The target is an HPt domain-containing protein from Cellvibrionaceae: MTEAVIDTAVLNEMFGDDQALTRAILDQFRRSAAPYMVELVSAMGGRSADGVGALAHKLKSSSRTIGATPLGDLCECLEQAARQQDWEAMVRLQPEVEQMLQQVLQAVEQDSTS

The starting design was a 70-residue minibinder: SVDFRDLTKEEFVERLIRLKKKRGIYDEEEDPELGELLERLLARPDSTSNTEIVAEVIRELFDDDDFEIN

In silico complex, binder last:
Amino acid sequence: MTEAVIDTAVLNEMFGDDQALTRAILDQFRRSAAPYMVELVSAMGGRSADGVGALAHKLKSSSRTIGATPLGDLCECLEQAARQQDWEAMVRLQPEVEQMLQQVLQAVEQDSTS
Amino acid sequence: SVDFRDLTKEEFVERLIRLKKKRGIYDEEEDPELGELLERLLARPDSTSNTEIVAEVIRELFDDDDFEIN
């Protein structure tokens, strides 16, 4: 019930029941996500609200496309905090985004049958 | 569930629009890039392969020019 961080129904509705294509898309997310994490840490360390916002927007879009809705929602919160230059919120949200991204990446690696 | 390779261009775009509305994944006012992509897909000649159309969708959605379908 609460155990899935990825809802593959999104990909199935978009691209049908093509398991090879679904795997390729999830692998693309995995390849993109590690650079996004590095980018977030750099923007936070450099106090670049614009950099945090740009990263959050990209990760939000990528996450929602693969059905990782909880991660997408956290990224939306981070994007809004960046637009408002709310550094207290951004600092609070950073570890939540990072932890949820790690959970999504683990689910992507484990989803090899469907 | 139908393999996207068997859909017409119009059926594929309709599926993307339906997914967008049903699941709230995209907001055209906040994410105009998807609207622009859908317009490009609809304008393409019917001879453009559905596989290339999908590759373009994925490249736009993930902001990654390197994606290819094998």

The site was mostly helical. Target M14, F15, L21, I25 and F29 offered hydrophobic surface, with polar groups such as E13, Q28, H57 and R64 nearby. The binder met it with helices 1 and 3 and several loops. All structures and binding outcomes here were computed, not measured.

## Positions 1, 26 and 58

With S to H at position 1, Y to T at 26 and I to L at 58, the predicted verdict was weaker binding. Binder I58, in helix 3, had rested against target I25, while the two loop residues contributed little contact. The mutant could not be placed reliably, and no single substitution could be blamed.

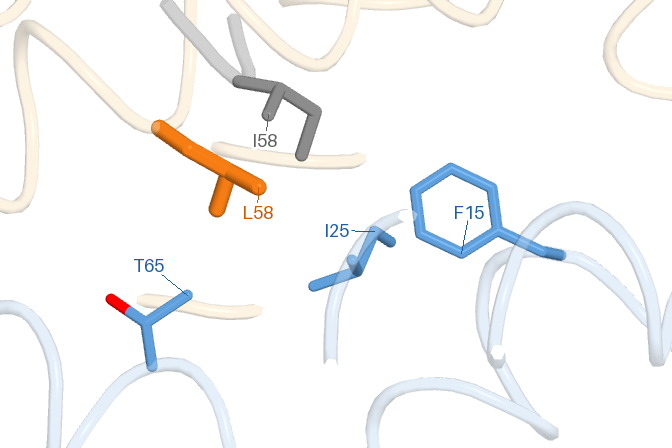
I to L at position 58 near target F15, I25 and T65, with the old side chain gray, the new one orange and target residues blue. In every panel, a dashed line is a polar contact in that particular model; a bond that most other predictions lack is treated as absent in the text.

## Positions 23, 62 and 63

After R to W at position 23, F to Q at 62 and D to E at 63, predicted affinity was lower. Binder R23 had formed a salt bridge with target E13, and binder F62 had covered target I25, Q28, F29 and S62. Binder D63 only grazed target K58. Again, no dependable binding pose emerged.

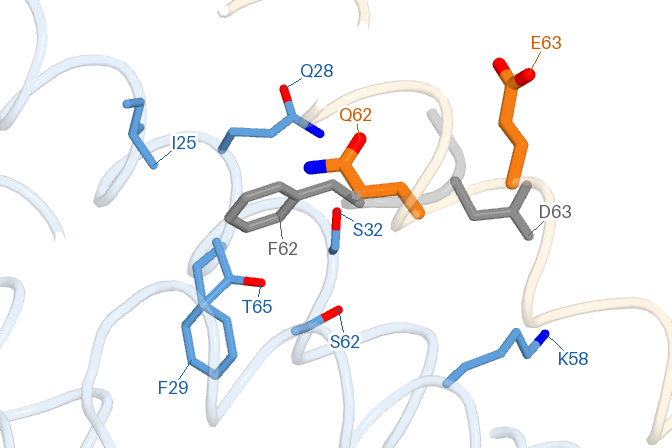
F to Q at 62 and D to E at 63, laid onto the earlier pose near target I25, F29 and K58.

## Positions 2, 62 and 64

The prediction was that V to F at position 2, F to Q at 62 and D to M at 64 weakened binding. Binder V2 had hardly reached the target, whereas D64 had hydrogen-bonded to target Q28. The pose was uncertain. Sharing glutamine at 62 with the previous mutant cast suspicion on losing the ring, without isolating it.

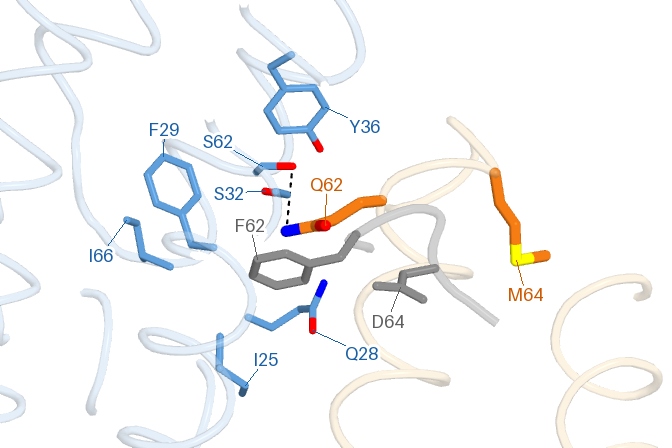
F to Q at 62 and D to M at 64 near target I25, Q28 and F29.

## Position 2

Judged against the starting design, V to F at position 2 alone gave a firmer predicted hold. In this loop, valine had skimmed target G16, while phenylalanine lay against both F15 and G16. Binder K20 also gained a hydrogen bond to target T65, so the ring's own share was unclear. This mutant became the incumbent.

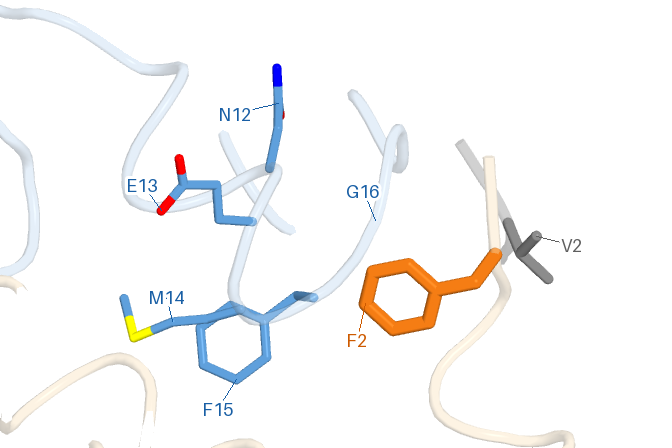
V to F at position 2 beside target F15 and G16.

## Position 20

With K to M at position 20, the computed verdict was a large improvement, and the substitution was kept. The helix 1 lysine had contacted target M14 and hydrogen-bonded to T65, yet methionine only brushed M14. Binder I25 and I58 gained packing on target M14 and F15 respectively, while binder F4, R5 and F12 lost contacts. Removing a charge beside hydrophobic surface may have helped, though the contacts hardly explained the size of the gain.

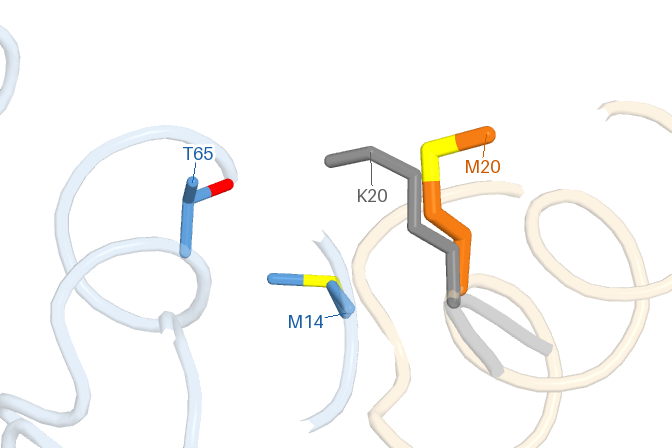
K to M at position 20 near target M14 and T65.

## Position 62

After F to V at position 62, predicted affinity was lower. Of the ring's contacts with target I25, Q28, F29 and S62, valine retained only Q28. Since both glutamine mutants had also suffered, this helix 3 position probably needed a large hydrophobic side chain to span the patch.

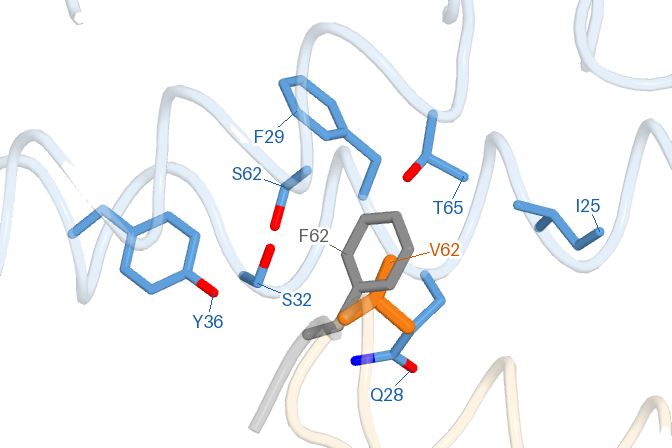
F to V at position 62 facing target I25, Q28, F29 and S62.

## Positions 23, 28 and 69

The expectation was that R to Y at position 23, E to D at 28 and I to V at 69 strengthened binding. Tyrosine in helix 1 traded the salt bridge with target E13 for a hydrogen bond and packing, while still touching target V10. Binder residue 28 had no stable contact either way, and 69 stayed against target L21. Binder F4, R5 and F12 recovered their contacts. Tyrosine was a plausible but unproven cause, and all three substitutions entered the incumbent.

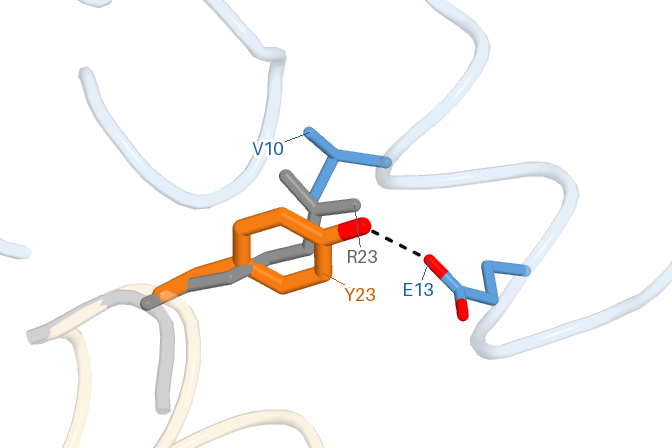
R to Y at position 23 beside target V10 and E13.

## Position 61

Judged against the incumbent, L to K at position 61 gave a looser predicted hold. The helix 3 leucine had lightly touched target Y36, S61, S62 and T65. Lysine hydrogen-bonded to target S61, but binder F62 lost contact with target T65. The new bond perhaps failed to repay the cost of partly burying a charge.

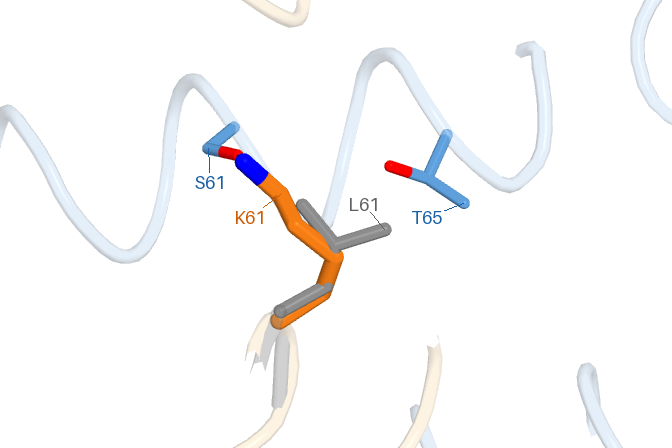
L to K at position 61 near target S61 and T65.

## Position 64

With D to N at position 64, the predicted verdict was essentially no change. Both loop residues hydrogen-bonded to and packed against target Q28, suggesting that the charge was unnecessary. The incumbent stayed.

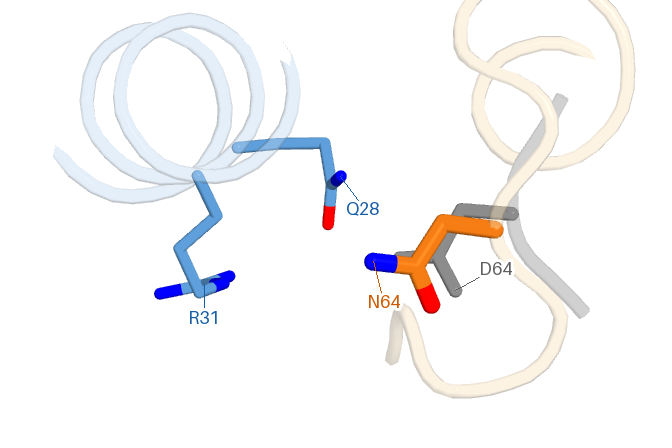
D to N at position 64 near target Q28 and R31.

## Position 53

After I to V at position 53, predicted affinity was about the same. Neither side chain at this helix 3 position consistently reached the target, so the missing carbon presumably mattered little. Isoleucine remained.

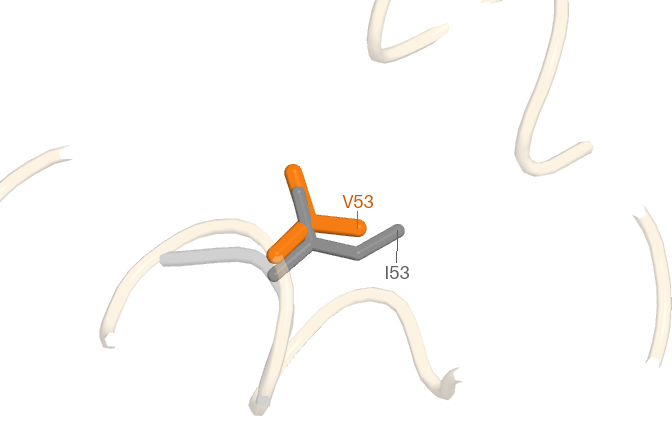
I to V at position 53, with no target residue close enough to draw.

## Position 2 revisited

The prediction was that F to P at position 2 left binding roughly unchanged. Proline gave up the contacts with target F15 and G16, and binder R15 moved its backbone hydrogen bond from target E13 to M14. The ring stayed in the incumbent but seemed dispensable in this background.

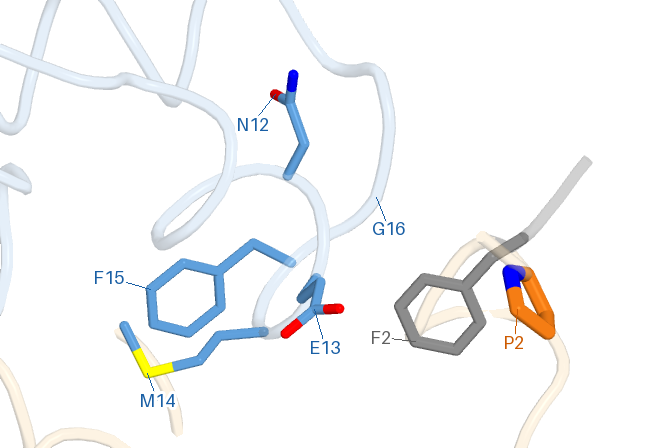
F to P at position 2 near target F15 and G16.

## Position 31

Judged against the incumbent, D to L at position 31 gave a looser modelled hold. The loop aspartate had hydrogen-bonded to target H57, which a leucine side chain cannot do. Binder E30 took over that partner but lost its salt bridge with target R83, and binder D27 paired with target K60. Aspartate had probably helped position this acidic loop.

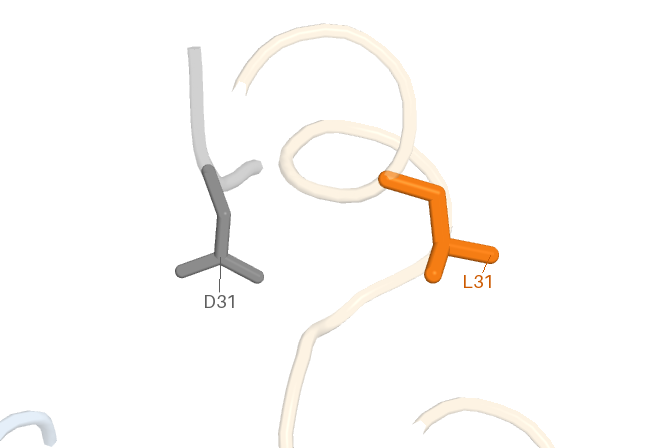
D to L at position 31, with the old binder laid onto the new pose and no target residue near enough to draw.

## Position 24

With G to Y at position 24, the computed verdict was little change. Tyrosine added packing on target R64, but the loop's hydrogen bond to that residue came from the backbone and persisted either way. Glycine was retained.

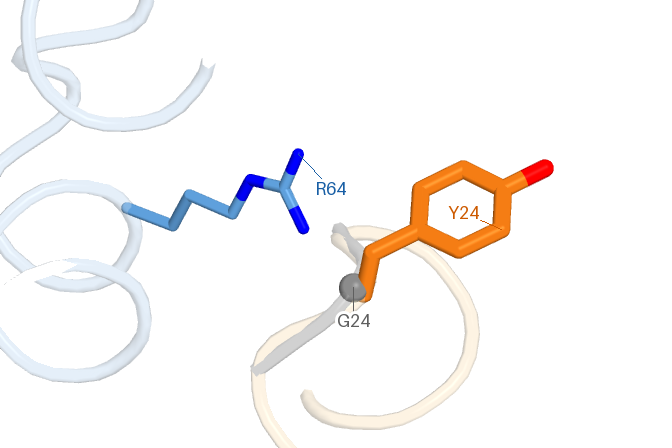
G to Y at position 24 beside target R64.

## Positions 2, 19 and 54

After F to L at position 2, L to V at 19 and V to G at 54, predicted affinity was about the same. Binder L2 lost contact, while V19 in helix 1 still met target E13 and M14. In helix 3, G54 barely reached target F15, where valine had covered F15 and L21. Offsetting effects were possible, and none of the substitutions was kept.

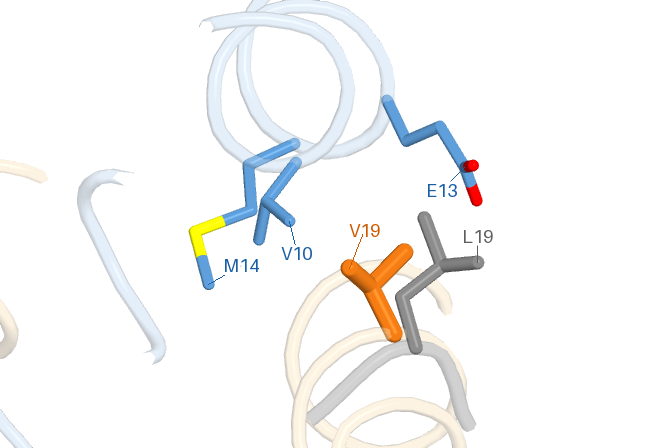
L to V at position 19 near target V10, E13 and M14.

## Position 12

The expectation was that F to L at position 12 left binding about unchanged. This helix 1 position lost its contact with target F15, but other binder residues, including F4 and I58, had also covered that ring and may have sufficed. The incumbent stood.

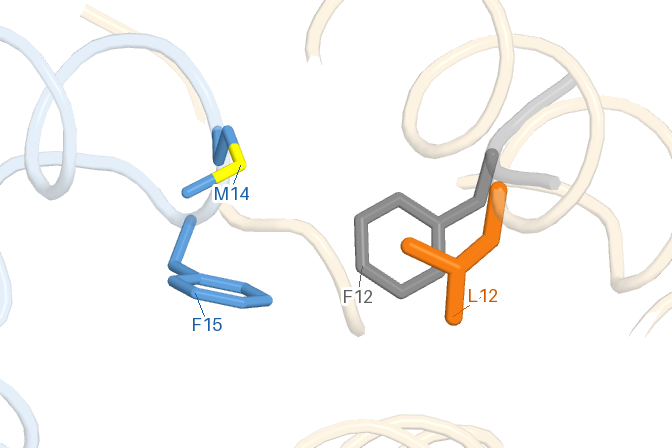
F to L at position 12 near target M14 and F15.

## Positions 16, 22 and 67

Judged against the incumbent, L to N at position 16, K to M at 22 and F to L at 67 gave a far looser predicted hold. In helix 1, asparagine put a polar group against target M14 and F15, albeit with a hydrogen bond to the M14 backbone, and methionine lost the salt bridge with target E13. Binder F67, in the tail, had covered target A24, I25 and Q28, whereas leucine only skimmed Q28. Any of these could have contributed.

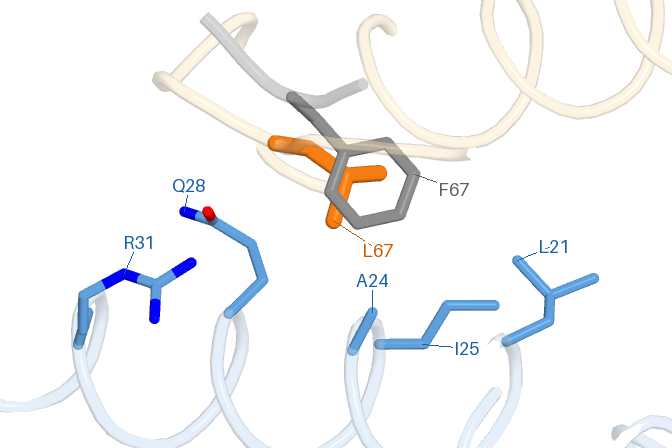
F to L at position 67 near target A24, I25 and Q28.

## What the target wants

The best design carried F2, M20, Y23, D28 and V69, and was predicted to bind far better than the start: SFDFRDLTKEEFVERLIRLMKKYGIYDDEEDPELGELLERLLARPDSTSNTEIVAEVIRELFDDDDFEVN

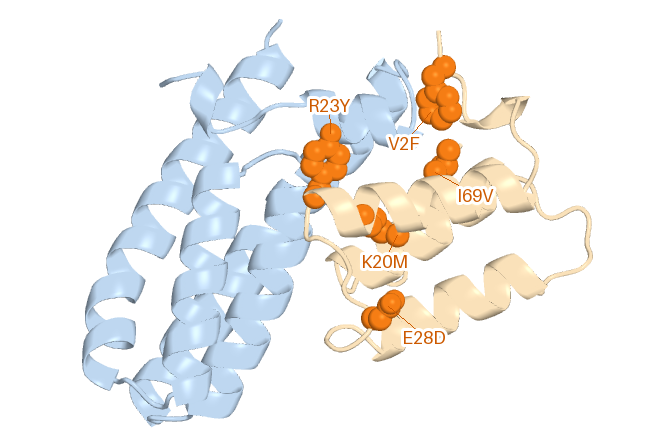
The final complex, with the target pale blue, the binder pale orange and side chains changed from the start as orange spheres.

The predictions favored a large hydrophobic ring at binder position 62, over target I25 and F29, and uncharged, nonpolar residues at binder 20 and 61. They also favored binder D31 facing target H57, while either aspartate or asparagine at binder 64 served target Q28. Binder Y23 against target E13, along with binder L16, K22, I58 and F67, looked worth keeping, though these were tested only in combinations.

Binder positions 2, 12, 24 and 53 tolerated the later substitutions tried. The predictions argued against shrinking F62, stripping the polar group from position 31, or placing lysine at 20 or 61, even when it made a hydrogen bond.